Scientist: Which surface of the target does this nanobody cover?

Colleague: An exposed beta strand and the loops beside it, on the biotin-binding subunit of a carboxyl transferase from Fervidicoccus fontis. The patch mixes hydrophobic and charged side chains.

Scientist: Here is the target: MVVVTSKVPGKIVDILVKDGDEVKKNQVLLKIESMKMIIETRSPKDGKVEKIFVSKGDFVQKDKPLLEIS

And the starting nanobody: QVQLQESGGGLVQAGESLRLSCAASGGTSSIGAMGWFRQAPGKEREFVASIEWDDGTTYAMDFVKGRFTISRDNSKNTLYLQMNSLKPEDTAVYYCAAARRDSILIGGEDADYWGQGTQVTVSS

Here is the predicted structure of the unmutated complex.
Amino acid sequence: MVVVTSKVPGKIVDILVKDGDEVKKNQVLLKIESMKMIIETRSPKDGKVEKIFVSKGDFVQKDKPLLEIS
Amino acid sequence: QVQLQESGGGLVQAGESLRLSCAASGGTSSIGAMGWFRQAPGKEREFVASIEWDDGTTYAMDFVKGRFTISRDNSKNTLYLQMNSLKPEDTAVYYCAAARRDSILIGGEDADYWGQGTQVTVSS
């Protein structure tokens, strides 16, 4: 089980997966807007989305847990 | 030392697409991120997009959102920039850059290695 965290502070602008979805390594999971950039957060492995801790519109700090992959 | 070689630039009309490539060679195991910068005539070089080597996290400037896509081919140490819906304001020399591990490559000061650049010209 892997917890995916934010690399930068920013706003969640898109979540592309739901609880229970199967994902592949490098699949885009969500997008963060920070400092005029869009950051695409990707799955570190093949697996299943166990839980999503954030919602579109949330502001997150660096290292905030975003979701779990099993 | 790491060497970076860009290719794929050229002259195109507005609305067309180009795909830039950057091949990395020499000591590439030290690379933690690669990315693209551009410099238009009379302007400072600016960040366009980058990708982290290990986990694939991408960073892209808002001004290219929806039009440019950064990607890589790990088996060949090649970075790509797919540029769609090109506009005359995209005209610039595009530079490939790489940073050592533990750096987020989003500014010129983060880059440890640079290519020589490839010209992209978009005519109206």
């Amino acid at each position: 089980m892997v917890v995916v965290t934010s690399k930068v502070p920013g706003k969640i602008v898109d979540i592309l997966v739901k609880d229970g979805d199967e994902v592949k390594k490098n699949q885009v999971l969500l997008k963060i807007e920070s400092m005029k950039m869009i950051i695409e957060t990707r799955s570190p492995k093949d697996g299943k989305v166990e839980k999503i801790f954030v919602s579109k519109g949330d502001f997150v700090q660096k290292d905030k847990p975003l979701l779990e992959i099993s | 030392q790491v060497q970076l070689q860009e290719s794929g630039g050229g002259l195109v009309q507005a609305g067309e697409s180009l795909r830039l490539s950057c091949a990395a060679s020499g000591g590439t195991s030290s690379i933690g991120a690669m990315g693209w910068f551009r410099q238009a005539p009379g302007k400072e070089r600016e960040f366009v997009a980058s990708i982290e080597w290990d986990d694939g996290t991408t960073y892209a400037m808002d001004f290219v959102k929806g039009r440019f896509t950064i990607s890589r081919d790990n088996s060949k140490n090649t970075l790509y920039l797919q540029m769609n819906s090109l506009k005359p304001e995209d005209t610039a020399v595009y530079y490939c850059a790489a940073a050592r591990r533990d750096s987020i490559l989003i500014g010129g000061e983060d880059a440890d290695y640079w290519g020589q650049g490839t010209q992209v010209t978009v005519s109206s």

Numbering runs sequentially along each chain, without an antibody scheme. How do they meet?

Colleague: Every structure and outcome here is a model's prediction, not a measurement. Binder T58, A60 and D62 pair backbones with target E40, I38 and K36. Binder F47, M61 and I106, the last in CDR3, surround target M37, while E52 and D55 in CDR2 form salt bridges with target K7. Each binder mutant is compared with the parent sequence, the best so far, and replaces it only by ranking better.

Scientist: What does E52F+Y59V do?

Colleague: It ranks worse. F52 still lies against target K7 but cannot form glutamate's salt bridge. The smaller V59, also in CDR2, keeps target I39 and adds M37. Losing the charge pair may matter, though the two mutations aren't separated.

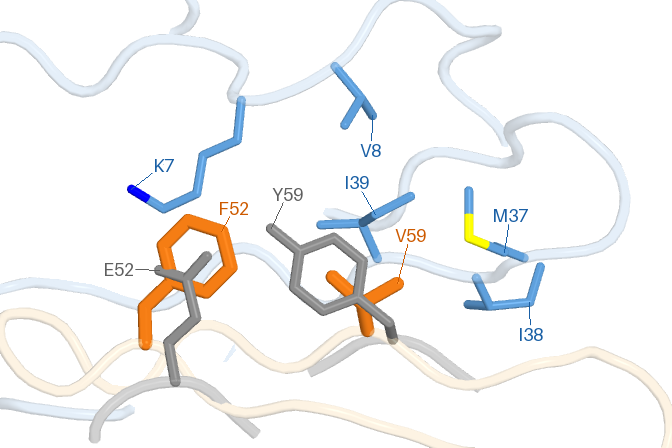
E52F+Y59V near target K7, M37 and I39, with old side chains gray, new ones orange and target residues blue. Throughout, dashed lines are the polar contacts of just the one model drawn; the description keeps to bonds found in a majority of the models.

Scientist: And W53F+G56V?

Colleague: Computed binding goes up, making this the parent sequence. Neither aromatic at 53 holds a steady contact. G56 had a backbone hydrogen bond to target R42; V56 bonds backbone to backbone with it and rests against target P44. Framework I70 also bonds to R42, while D55 loses its salt bridge. Added nonpolar contact is a plausible reason, but F53 may contribute.

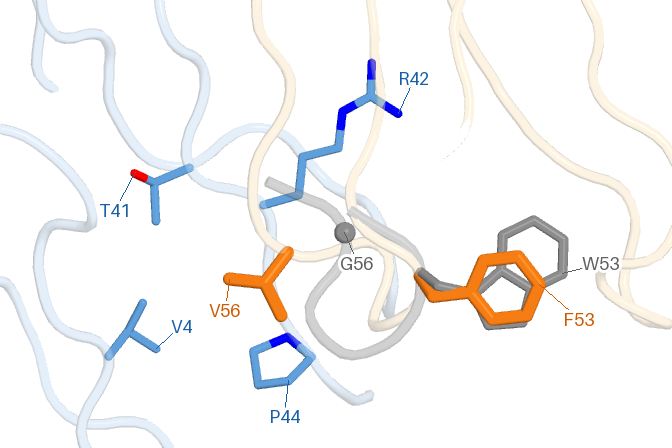
W53F+G56V near target R42 and P44, with the old binder laid onto the new pose.

Scientist: How about E52D+G108F?

Colleague: That is expected to hurt. The shorter D52 loses target K7, which D55 picks up, and V56 loses its R42 backbone bond and P44 contact. Position 108, in CDR3, has no steady contact before or after, so any effect there is probably indirect.

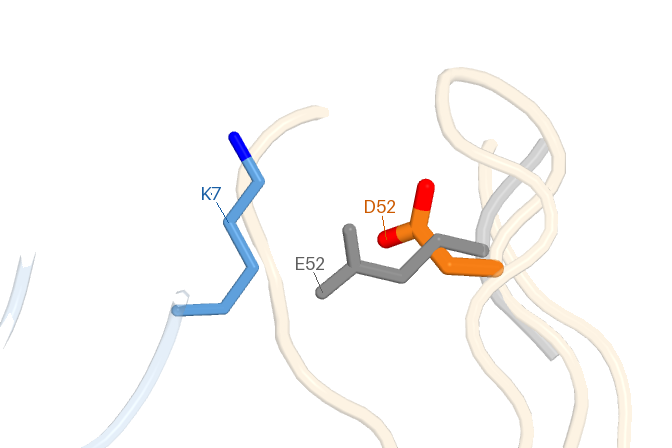
E52D with target K7.

Scientist: What happens with V56G+T58V?

Colleague: The predicted effect is negative. Glycine gives up target P44 and only grazes R42. V58 keeps the backbone pairing with target E40, but lacks threonine's hydroxyl and loses the additional hydrogen bond. Either loss could count.

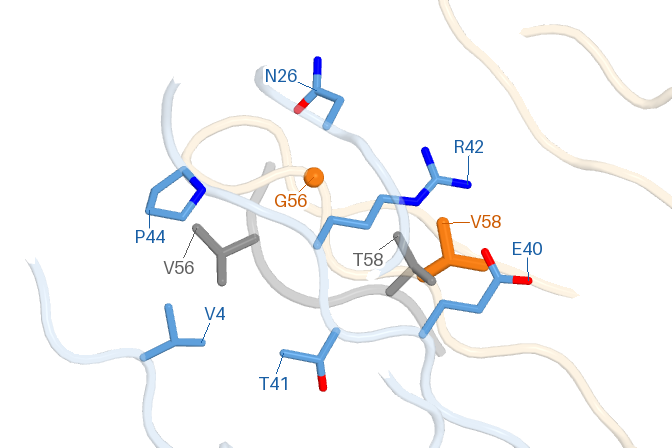
V56G+T58V near target E40, R42 and P44.

Scientist: E52R+I106V?

Colleague: It ranks far worse. Arginine replaces the salt bridge to target K7 with a nearby like charge, and V56 loses its backbone bond. V106 still reaches target M37, with one carbon fewer. Repulsion seems a likely contributor.

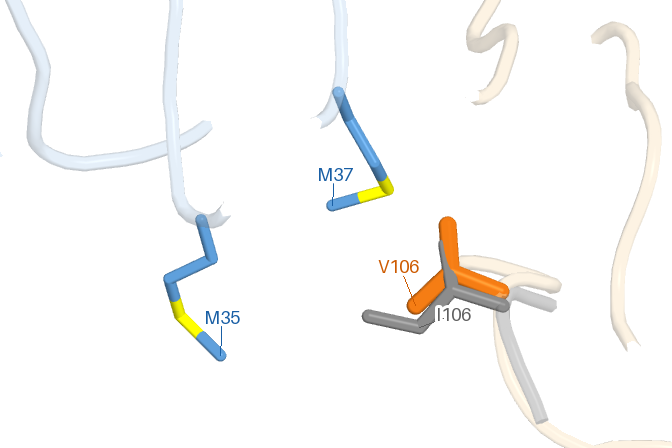
I106V beside target M35 and M37.

Scientist: What about E52D+Y59W?

Colleague: By the model, it is much less likely to bind. D52 keeps the salt bridge to target K7, and D54 adds another. W59 retains tyrosine's contacts with target M37 and I39 and extends to K7 and V8. These gains don't explain the drop, though the larger ring may fit awkwardly.

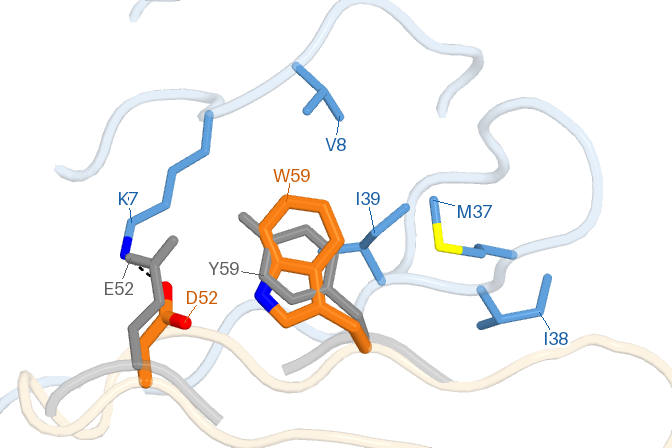
E52D+Y59W near target K7, V8, M37 and I39.

Scientist: How does E52K+T58R fare?

Colleague: Computed binding falls steeply. The model cannot place this binder reliably, so its contacts are unknown. E52 paired with target K7 and T58 lay against target R42, so both new positive charges could meet repulsion.

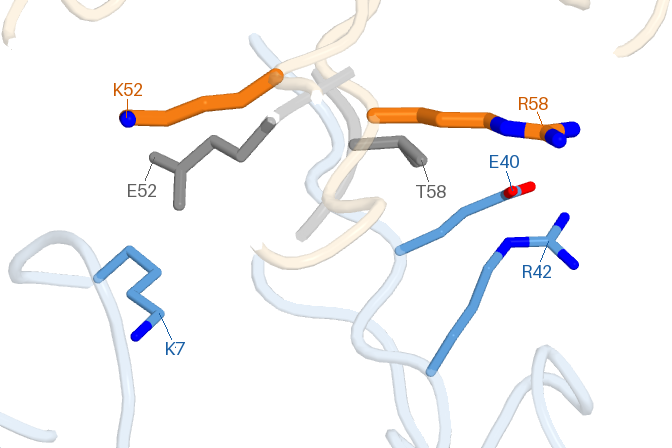
E52K+T58R with target K7, E40 and R42.

Scientist: And T57V+I106L?

Colleague: The predicted effect is strongly negative. T57, in CDR2, rested against target K7, which valine only brushes. L106 still meets target M37. The contact changes look modest for such a drop; threonine's hydroxyl or isoleucine's shape may matter.

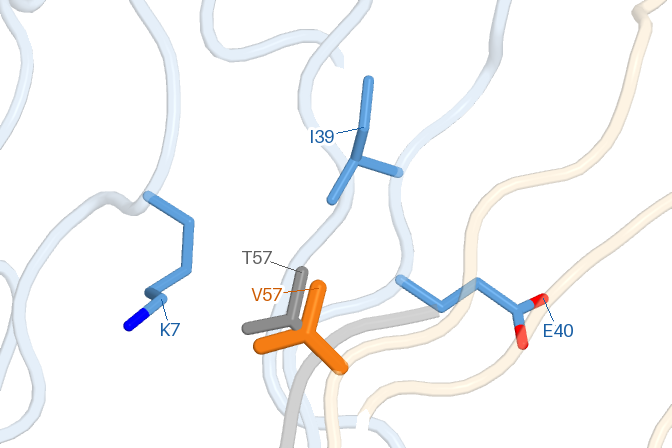
T57V near target K7, I39 and E40.

Scientist: What does E52D+Y59F give?

Colleague: It ranks better and becomes the parent sequence. D52 keeps the salt bridge to target K7. F59 holds target M37 and I39 and adds V8, although T58 loses its additional bond to E40. This differs from E52D+Y59W only at 59, so phenylalanine is clearly preferred over tryptophan, perhaps because a compact, nonpolar ring suits that hydrophobic patch.

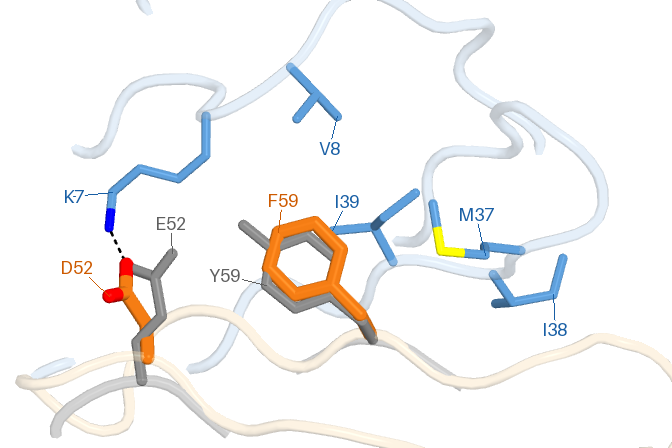
E52D+Y59F near target K7, V8, M37 and I39.

Scientist: V56L alone?

Colleague: Computed binding is about unchanged, so valine stays. Leucine trades the R42 backbone bond and P44 contact for packing against target K25, N26 and R42, while D55 regains its salt bridge. These changes may offset one another.

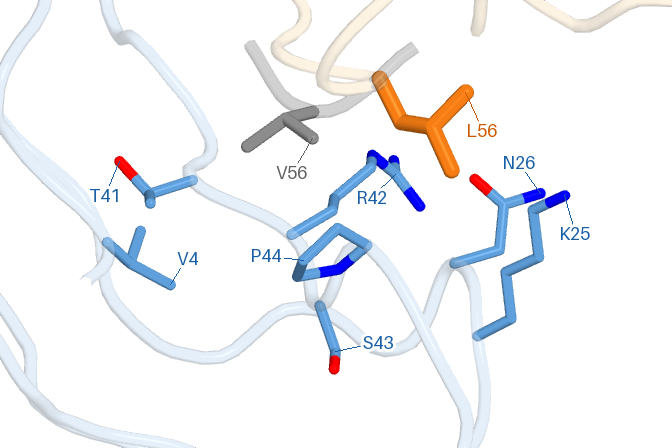
V56L near target K25, N26, R42 and P44.

Scientist: What about V56T+I106P?

Colleague: It is expected to hurt badly, and no reliable pose emerges. Threonine puts a hydroxyl where valine met target P44, and proline constrains CDR3 where isoleucine met target M37. Either could be responsible.

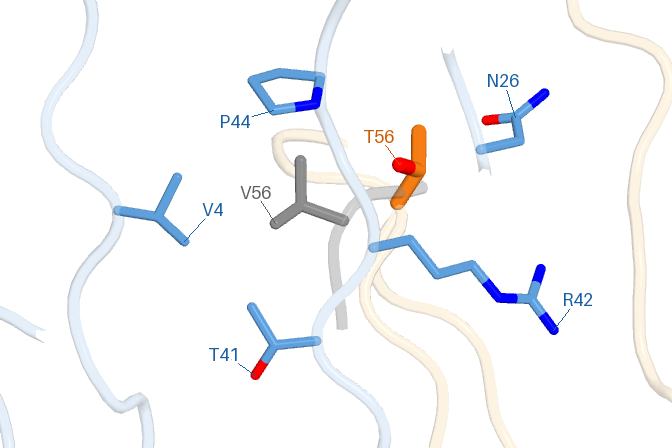
V56T near target R42 and P44, with the mutant laid onto the earlier design's pose.

Scientist: And G108F by itself?

Colleague: It ranks far worse. Neither residue contacts the target steadily, yet binder V56 and I70 lose their bonds to target R42, and F59 loses V8. Glycine may allow a CDR3 conformation that a bulky ring disturbs.

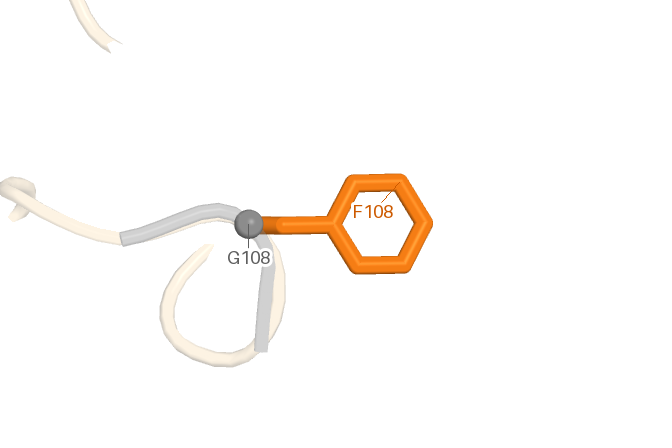
G108F, with no target residue close enough to draw.

Scientist: How does D55G+I106M do?

Colleague: Computed binding drops sharply. Position 55 only skims target N26 and R42 either way, and M106 still meets target M37, though F59 loses V8. The contacts explain little; both new residues are more flexible, which might loosen the loops.

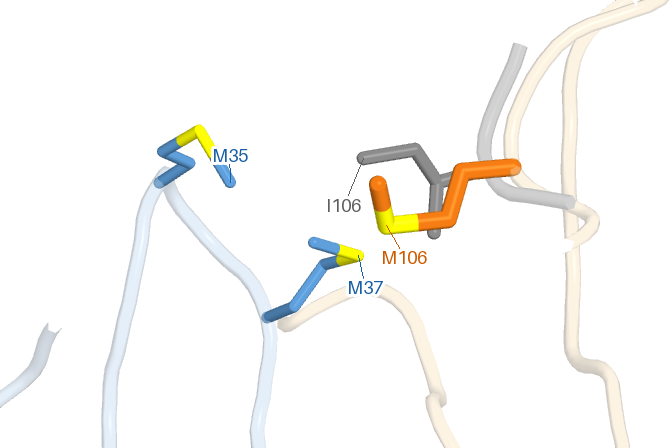
I106M beside target M35 and M37.

Scientist: I51F+F59V?

Colleague: The model makes it much less likely to bind. V59 keeps target M37 and I39 but no longer reaches V8. I51, in CDR2, had only a glancing contact with target R42, and F51 has no steady one. Lost packing at 59 or crowding at 51 could explain it.

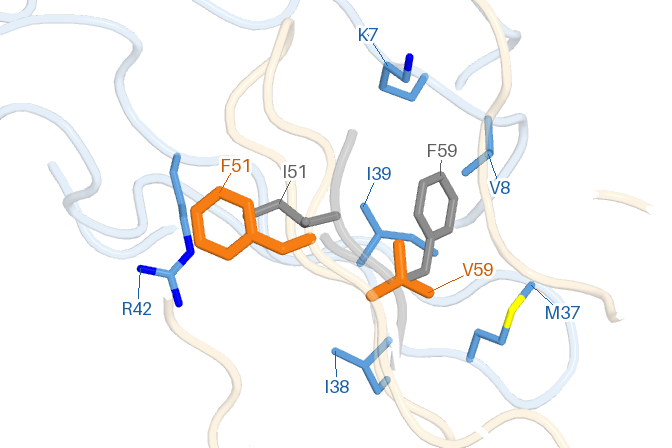
I51F+F59V near target V8, M37, I39 and R42.

Scientist: What happens with D52S+F59L?

Colleague: The predicted effect is heavily negative, and the binder's placement becomes uncertain. Serine removes the charge that paired with target K7, and leucine removes the ring that spanned target V8, M37 and I39. Their shares can't be separated.

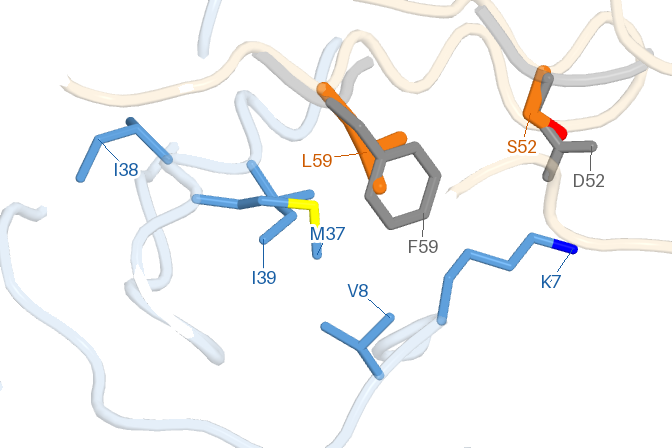
D52S+F59L with target K7, V8, M37 and I39.

Scientist: And T58P?

Colleague: It ranks far worse, with no dependable pose. T58 paired backbones with target E40 and leaned on R42. Proline has no amide hydrogen to donate and fits poorly within a strand, so it probably breaks that pairing.

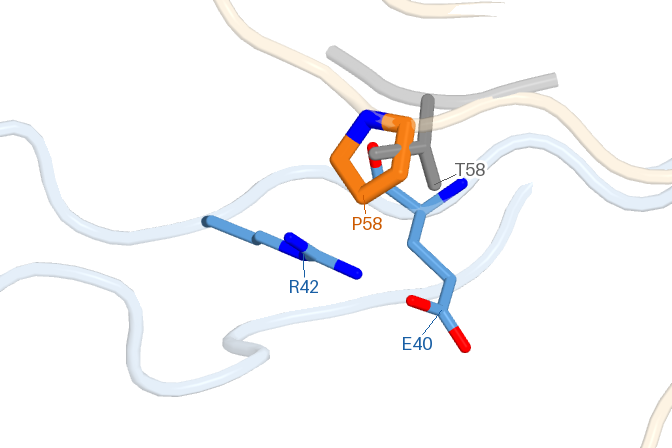
T58P near target E40 and R42, with the mutant laid onto the earlier design's pose.

Scientist: What about D54N+I106M?

Colleague: That is expected to hurt considerably. D54, in CDR2, grazed target K7, whereas neutral asparagine makes no steady contact. M106 keeps target M37, but V56 loses its backbone bond and P44. Both mutants carrying I106M fall far, which casts suspicion on methionine without isolating it.

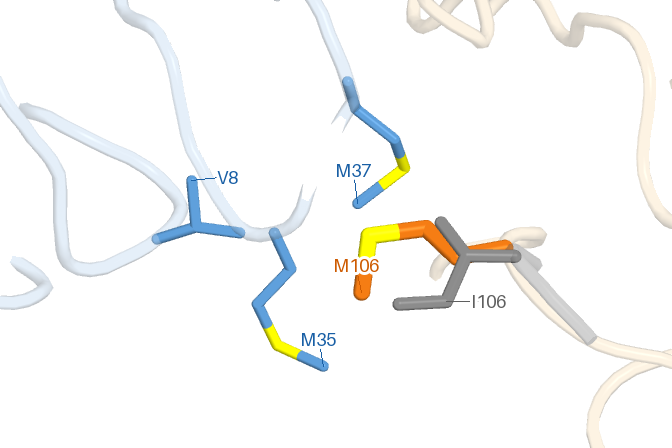
I106M near target V8, M35 and M37.

Scientist: How does A111V fare?

Colleague: Computed binding rises, and this becomes the parent sequence. Neither residue at this CDR3 position touches the target steadily, but binder D54 gains a salt bridge to target K7. Valine may stabilize the loops, though the contacts don't show how.

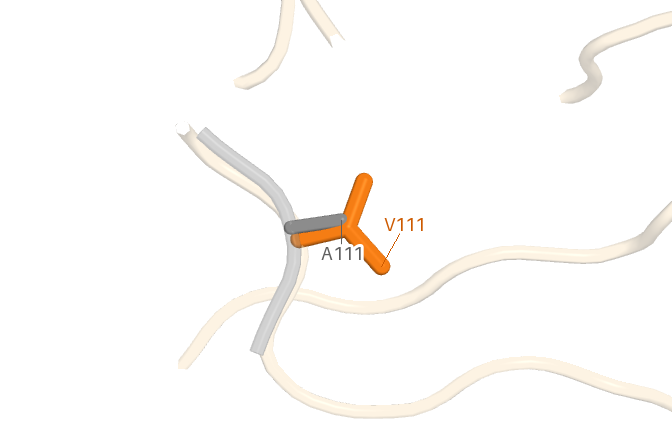
A111V, with no target residue close enough to draw.

Scientist: And F53L?

Colleague: It ranks worse. Phenylalanine only brushed target K7, and leucine has no steady contact. D55 replaces D54 in bridging to K7, and V56 loses its R42 backbone bond and P44 contact. The ring may help shape CDR2.

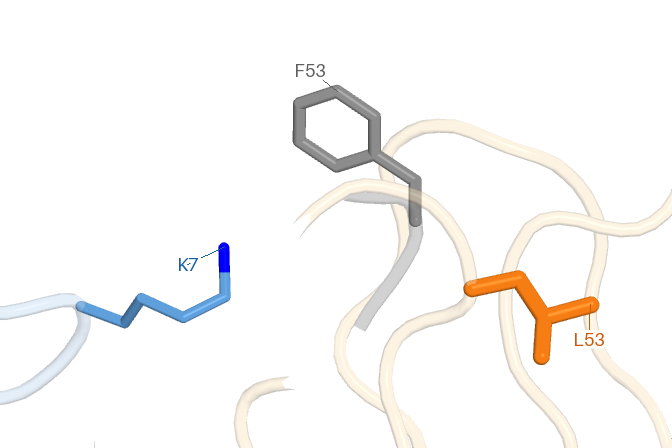
F53L near target K7.

Scientist: Which design is best overall?

Colleague: The one carrying E52D+W53F+G56V+Y59F+A111V. It ranks far better than the start, with a confidently predicted interface.

Its sequence is: QVQLQESGGGLVQAGESLRLSCAASGGTSSIGAMGWFRQAPGKEREFVASIDFDDVTTFAMDFVKGRFTISRDNSKNTLYLQMNSLKPEDTAVYYCAAARRDSILIGGEDVDYWGQGTQVTVSS

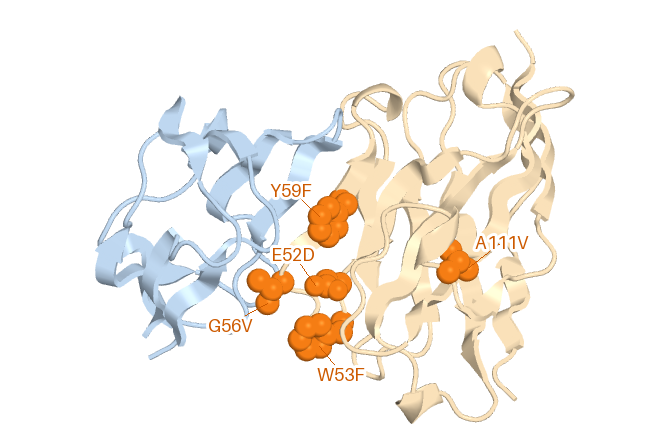
The final complex, with the target pale blue, the binder pale orange and side chains that differ from the start as orange spheres.

Scientist: So what does this target want from a binder?

Colleague: The predictions favor backbone pairing along its exposed strand, with binder V56, T58, A60 and D62 meeting target R42, E40, I38 and K36. They favor acidic side chains at binder 52 and 54 facing target K7, with T57 alongside, and valine or leucine at 56. Binder 59 does best as phenylalanine, covering target V8, M37 and I39, while F47, M61 and I106 enclose M37. Every mutant replacing I106 ranks far worse, though each has a second mutation. Away from direct contact, the predictions favor F53, G108 and V111 in the binder. They argue against positive charge facing target K7, proline at binder 58, tryptophan at 59 and a bulky ring at 108.